The starting design is a 91-residue minibinder against a universal stress protein from Pandoraea.

Target sequence: MYRNILVAFDASPPSETALTHAARLAKALGASLRVAYVEVDPALYFPLMAAVLPSVADMQNALNAETMAVREAALDILAREGVAADFATLPLMDSHMHIADRVLTEARRVDADLVVTGSHGHRGLARVALGSEANRMLQHADRPVLIVKLPRP

Starting design: PSLDELLNMAEHFADLLKRYLRRKYGKGVPLSDIIVQEGDAMIVRLHIPRKVVSKEDLEWIEKKKNEPPHIDYEVSEDYVTFIFRFDENDL

Predicted structure:
């Protein structure tokens, strides 16, 4: 059974549902839980970002604020569920790397035996299909993946 | 990069830029984007309501059109649209 659960989290509503389910599962199984937020650094797109932005410092401040907000959202959910978990901010390794690839790399690094993700992130519409990152995770994972959907409105 | 990788880059860039613009113009501003394939390239069209774009912002954008990387934009009655091209030469 699962002993080490990694949940991908970006504070989108599907990922909040995924974290809630992962936390409840970890508690029921006595498993450890790690929350992973993949941070896309604007520096990866620096030539284009510098062309549209008057200040790179403003973009870095926005990135830092977003990371703090995501961490706080995760901590709020964990507190409500009464579960302790490690929180990891994971950089993308390059501009071509998919978020799903970074999550799977972390899962291998920490020897996670279950990866939990929402069906969509911030960009997707929840109507039908899996978001591109969840779909990629299913296609490329070498371990069990649990995909959590939002309840119907 | 493959078309899949270009799409991934375009999606990440669009999302990052929208996050910055919401911080700049307010979280309620109705930003939208569309990403389309044009041959071997991915094109991001990002729409900003004309009303929120200051004269200073337009002047800065116009200045930047003449500097690499060259970015196109369109101004309409309702929107300023940024246009970004992601192709094999944009690494």
């Amino acid at each position: 059974m699962y002993r080490n659960i990694l949940v991908a989290f970006d504070a989108s509503p599907p990922s909040e549902t995924a974290l809630t389910h992962a936390a409840r599962l970890a508690k029921a199984l006595g498993a450890s839980l790690r929350v992973a937020y993949v941070e896309v650094d604007p520096a990866l797109y620096f030539p284009l970002m510098a062309a549209v932005l008057p200040s790179v410092a403003d973009m870095q401040n926005a990135l830092n604020a977003e990371t703090m907000a995501v961490r706080e959202a995760a901590l709020d959910i964990l507190a409500r569920e009464g579960v302790a978990a490690d929180f990891a901010t994971l950089p993308l390794m390059d501009s071509h790397m998919h978020i799903a690839d970074r999550v799977l790399t972390e899962a291998r690094r920490v020897d996670a035996d279950l990866v939990v993700t929402g069906s969509h992130g911030h960009r997707g519409l929840a109507r039908v299909a899996l978001g591109s990152e969840a779909n990629r995770m299913l296609q490329h994972a070498d371990r069990p993946v649990l995909i959590v959907k939002l309840p119907r409105p | 990069p493959s078309l899949d990788e270009l799409l991934n880059m375009a999606e990440h860039f669009a999302d990052l830029l929208k996050r910055y613009l919401r911080r700049k113009y307010g979280k309620g501003v109705p930003l939208s984007d569309i990403i389309v394939q044009e041959g071997d390239a991915m094109i991001v069209r990002l729409h900003i309501p004309r009303k929120v774009v200051s004269k200073e912002d337009l002047e800065w954008i116009e200045k930047k059109k003449n500097e690499p990387p060259h970015i196109d934009y369109e101004v309409s009655e309702d929107y300023v649209t940024f246009i970004f091209r992601f192709d094999e030469n944009d690494l």

All structures and binding outcomes here are computed, not measured. The binder's first helix supplies most of the interface. Its N8 hydrogen-bonds to the target loop around H96 and H98, while M9, H12, F13 and L16 gather around target Y45. Binder D15 and, from the first strand, D33 form salt bridges with target R123. Further along the binder, W60, K64, I71, F84 and F86 cover the target's nonpolar stretch from L48 to P54. Each round edits the parent, meaning the best design so far.

## Round 1: R23Y

Binding-wise, the R23Y variant is predicted to be essentially unchanged. The arginine in the first helix rests against target A62, and tyrosine keeps that contact while reaching target N61. The added contact brings no evident benefit, and the parent stays.

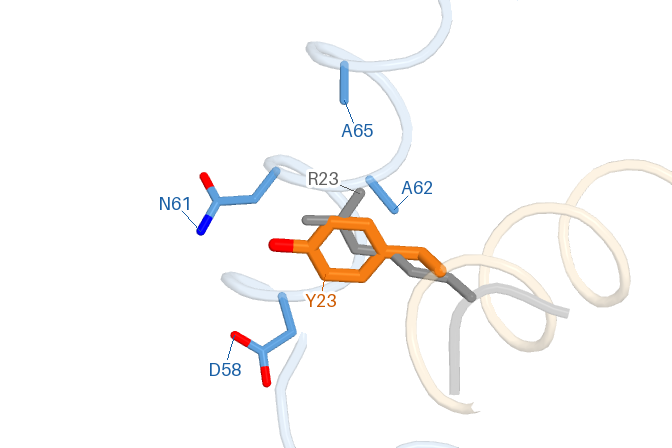
R23Y near target D58, N61, A62 and A65, with the old side chain gray, the new one orange and target residues blue. Dashes in these pictures mark polar contacts in a single prediction; the discussion ignores those that don't recur across predictions.

## Round 2: A14S

Grafting A14S onto the parent leaves its modelled grip about the same. Alanine and serine both merely graze target R123 from the first helix, so the new hydroxyl finds no steady partner on the target. The edit is set aside.

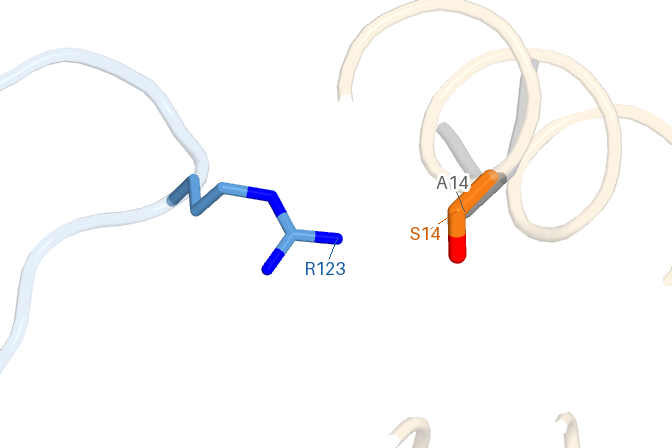
A14S beside target R123.

## Round 3: R19I

Against the target, the R19I form is predicted to perform far better than the parent. Arginine at this first-helix position only brushes target Y37, E66 and H122, whereas isoleucine settles against target M59, A62, L63 and E66. A compact hydrophobic side chain probably suits this largely nonpolar helix face better than a long, charged one. R19I is carried forward.

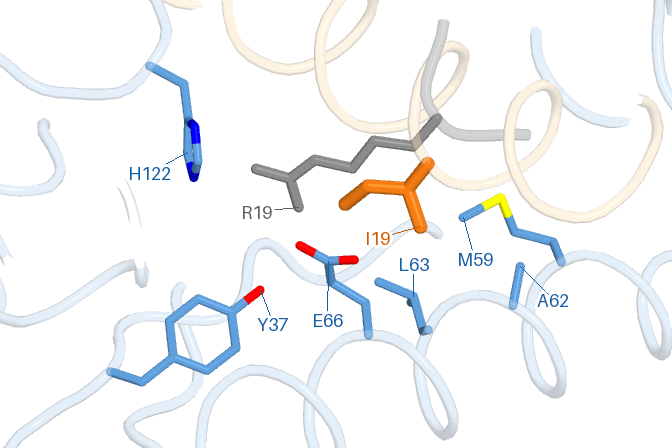
R19I among target Y37, M59, A62, L63, E66 and H122.

## Round 4: I71E

Predicted binding is impaired in the I71E variant. From the third strand, isoleucine touches target L48, A51 and V52, but glutamate makes no lasting contact. The likely cost is lost hydrophobic packing on a patch that offers nothing to a carboxylate. I71 stays.

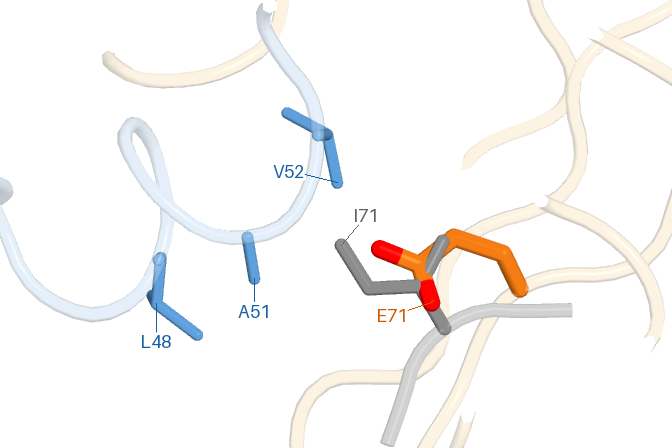
I71E opposite target L48, A51 and V52.

## Round 5: Y20M/R23Y

Adding Y20M/R23Y to the parent makes little difference to its computed grip. In the first helix, Y20 lies against target L53, D58 and M59; methionine gives up D58 and adds P42 and A62. The new Y23 picks up target D58 alongside N61 and A62. The contacts are redistributed without a net gain, and the pair is not kept.

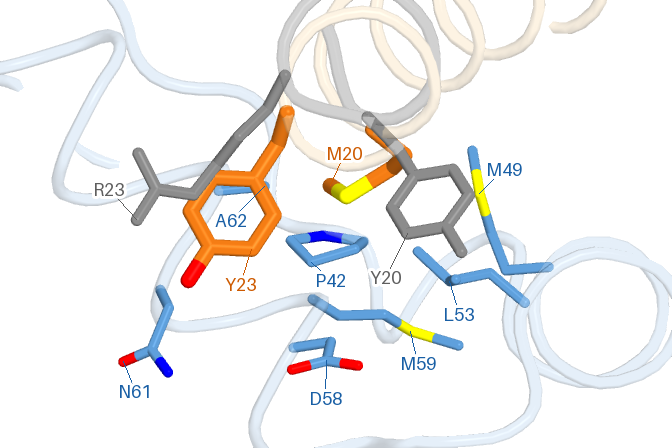
Y20M/R23Y with target P42, L53, D58, M59, N61 and A62.

## Round 6: M9F

The M9F form is expected to bind worse than the parent. Phenylalanine keeps the methionine's contacts with target Y45 and S95 and adds L48, but along the same helix binder E5 loses its hold on target H96. The rigid ring may fit less comfortably beside this target loop than a flexible chain does. M9 is retained.

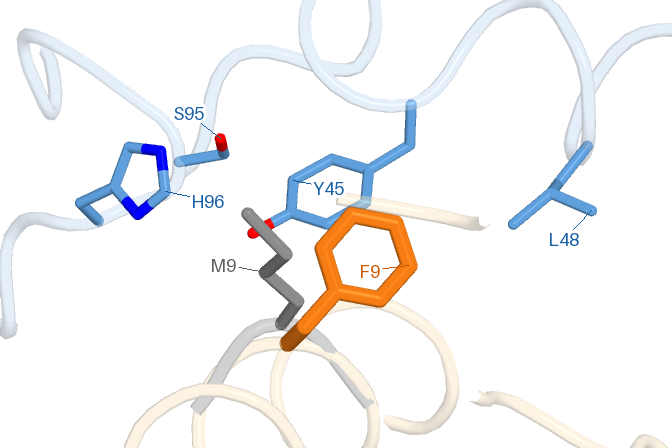
M9F near target Y45, L48, S95 and H96.

## Round 7: F82Q

In modelled binding, the F82Q variant is about level with the parent. Neither side chain at this fourth-strand position engages the target consistently, which plausibly explains why such a change in polarity matters so little. The edit is not adopted.

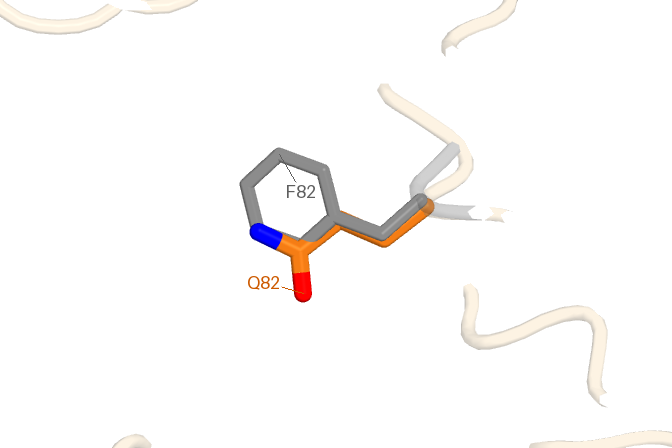
F82Q, with no target residue close enough to be drawn.

## Round 8: R23Q

Introducing R23Q leaves the parent's predicted grip much as it was. Glutamine stays against target A62 and lets go of N61. Neither that lost contact nor the positive charge appears important, and the parent stands.

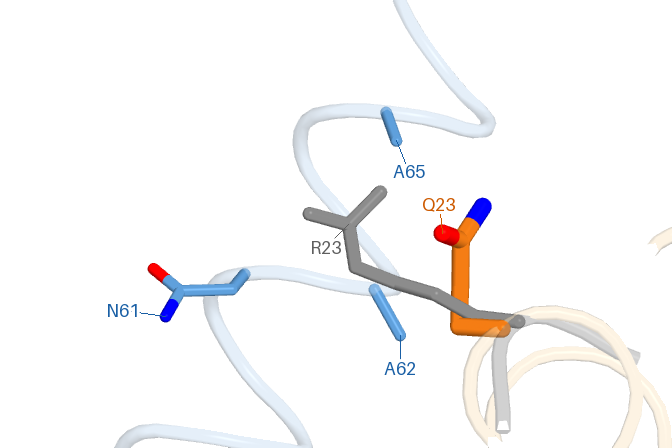
R23Q beside target N61, A62 and A65.

## Round 9: M9T/L16F

Against the target, the M9T/L16F form is computed to do worse than the parent. T9 still touches target Y45 and hydrogen-bonds to target H96 and the S95 backbone. Two turns along the helix, F16 keeps the leucine's contacts with target P42, M49 and M59, but trades V40 and Y45 for L63. New hydrogen bonds may not make up for the altered packing, though neither edit can be blamed alone. Both are dropped.

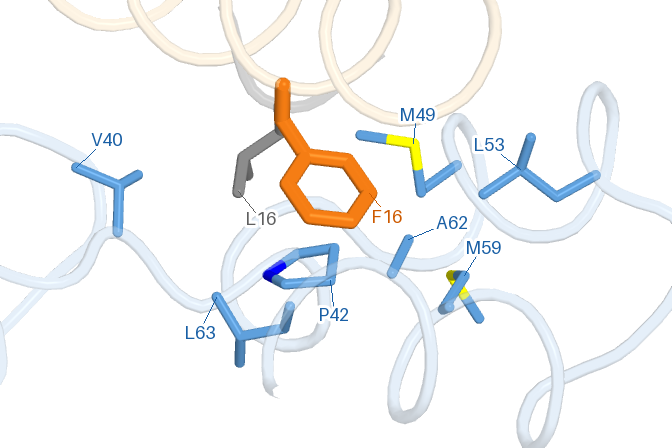
L16F among target V40, P42, M49, M59 and L63.

## Round 10: R23K

Binding-wise, the R23K variant shows no real predicted change. Lysine preserves both the charge and the contacts with target N61 and A62. Together with tyrosine and glutamine, it suggests a tolerant position. The parent keeps R23.

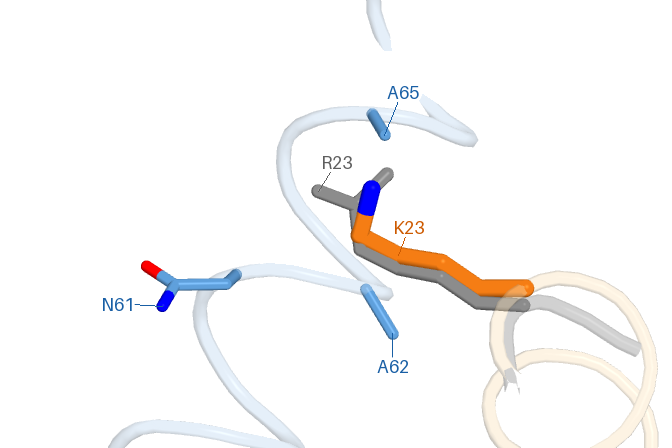
R23K beside target N61, A62 and A65.

## Round 11: F13G/R23Q

Grafting F13G/R23Q onto the parent greatly loosens its modelled grip. The F13 ring sits against target Y45, L48 and M49, while glycine scarcely reaches Y45 and L48. Q23 again touches only target A62. Because R23Q alone is neutral on this parent, F13G is the likely cause: it removes a central hydrophobic side chain and may also destabilize the first helix. The pair is rejected.

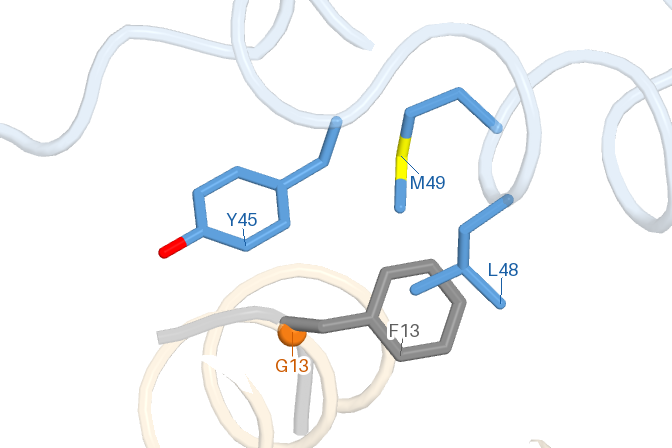
F13G opposite target Y45, L48 and M49.

## Round 12: Y20F

The Y20F form is predicted to perform worse than the parent. Without the hydroxyl, the ring leaves target D58, keeps L53 and M59, and adds P42, M49, A62 and L63. Elsewhere, binder E5 and N8 lose hydrogen bonds to target H96 and S95. The broader local packing does not explain the decline, and the edit is discarded.

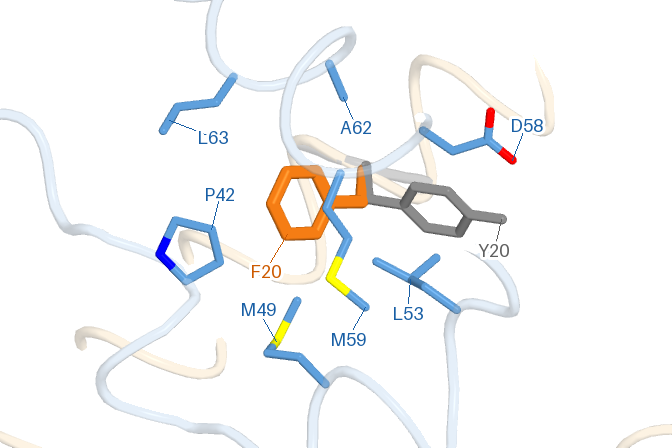
Y20F among target P42, M49, L53, D58, M59, A62 and L63.

## Round 13: H12W/K64W

Computed binding is severely impaired in the H12W/K64W variant. H12 nestles against target V40, Y45 and L92 and hydrogen-bonds to Y45; tryptophan loses that bond and exchanges L92 for I99. In the second helix, W64 leans on target A51, which lysine only skims. Extra bulk and a lost hydrogen bond at position 12 are a plausible cause, but neither edit is tested alone. Neither is kept.

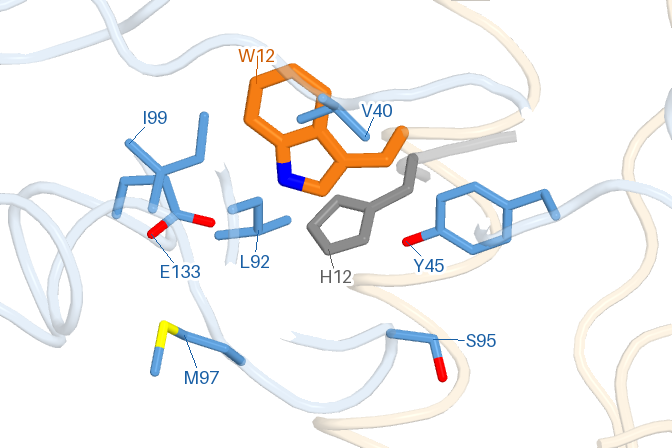
H12W surrounded by target V40, Y45, L92 and I99.

## Round 14: D33Q

Putting D33Q into the parent weakens its predicted hold. The first-strand aspartate forms a salt bridge with target R123, whereas neutral glutamine has no stable target contact. Binder E11 pairs with that arginine instead, apparently without making up the loss. D33 stays.

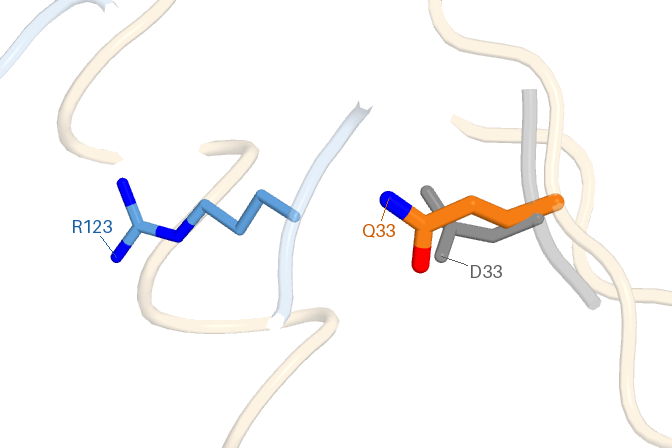
D33Q near target R123.

## Round 15: P68N

Against the target, the P68N form is expected to outperform the parent. The loop proline has no persistent target contact, and asparagine only grazes target P47 and L48. Such light contact hardly explains the gain; a more flexible loop may help the binder settle. P68N joins R19I in the parent.

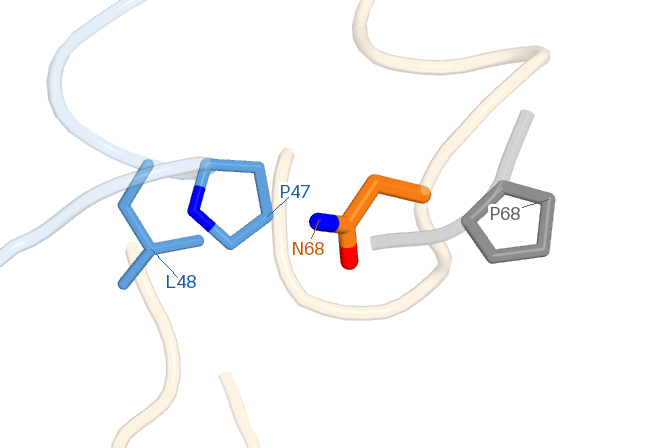
P68N near target P47 and L48.

## Round 16: K64E

Binding-wise, the K64E variant is predicted to be impaired. Lysine rests on target A51, and glutamate touches both A50 and A51, so lost contact is not the explanation. A negative charge may be less welcome beside this nonpolar patch than lysine's long aliphatic stem. K64 is retained.

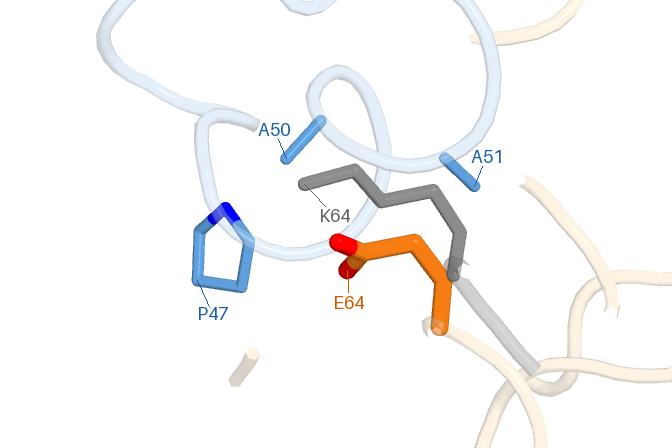
K64E beside target P47, A50 and A51.

## Round 17: L17A/Y20M

Grafting L17A/Y20M onto the parent improves its modelled grip. In the first helix, alanine keeps the leucine's contact with target V52. Y20 in this parent touches target P42, L53 and A62, and methionine swaps P42 for M59. Binder L16 gains contact with target P42, and binder D15 forms a salt bridge with target R123. The smaller side chains may let the helix seat better. However, L17A is never tested alone, and Y20M appears earlier in a neutral pair, so the credit belongs to the combination. Both are carried forward.

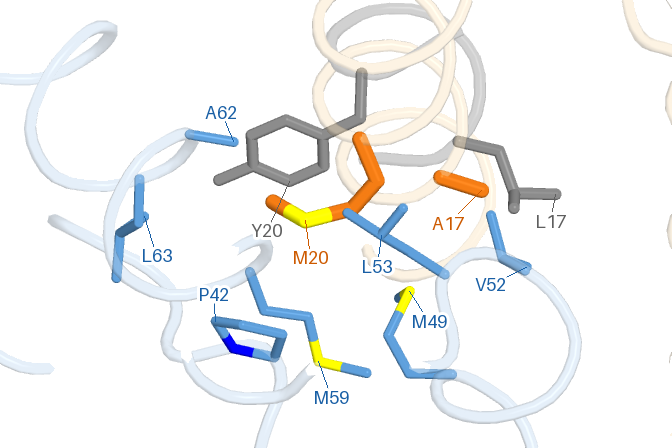
L17A/Y20M with target P42, V52, L53, M59 and A62.

## The final design and what the target wants

The best design overall is R19I/P68N/L17A/Y20M, which is predicted to bind far better than the start and has a confidently modelled interface.

Final sequence: PSLDELLNMAEHFADLAKIMLRRKYGKGVPLSDIIVQEGDAMIVRLHIPRKVVSKEDLEWIEKKKNENPHIDYEVSEDYVTFIFRFDENDL

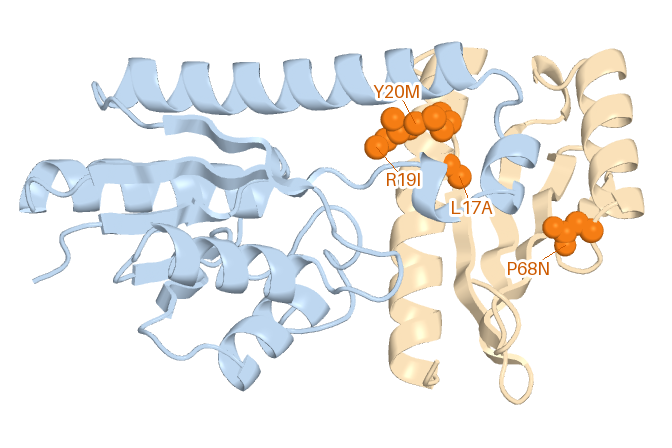
The final complex, with the target pale blue, the binder pale orange and side chains that differ from the start as orange spheres.

The predictions favor a first helix with a closely fitted hydrophobic face. That means an aromatic F13 against target Y45, L48 and M49, and a branched aliphatic I19 facing the target helix that carries A62 and E66. Small A17 and flexible M20 are favored as a pair near target V52, L53 and M59. M9, H12 and L16 are best retained, although the evidence for the last two comes from paired edits. Beyond that helix, the models favor hydrophobic I71 against target L48 and A51, acidic D33 opposite target R123, and asparagine over proline at binder position 68.

Binder positions 14, 23 and 82 tolerate the substitutions tried but offer no predicted gain. The changes to avoid are glutamate at 64 or 71, a return to arginine at 19, and removal of the F13 ring or the D33 charge. New aromatic side chains also call for caution: every variant with phenylalanine at 9, 16 or 20, and the one with tryptophan at 12 and 64, is predicted to bind worse, even where the ring touches more of the target.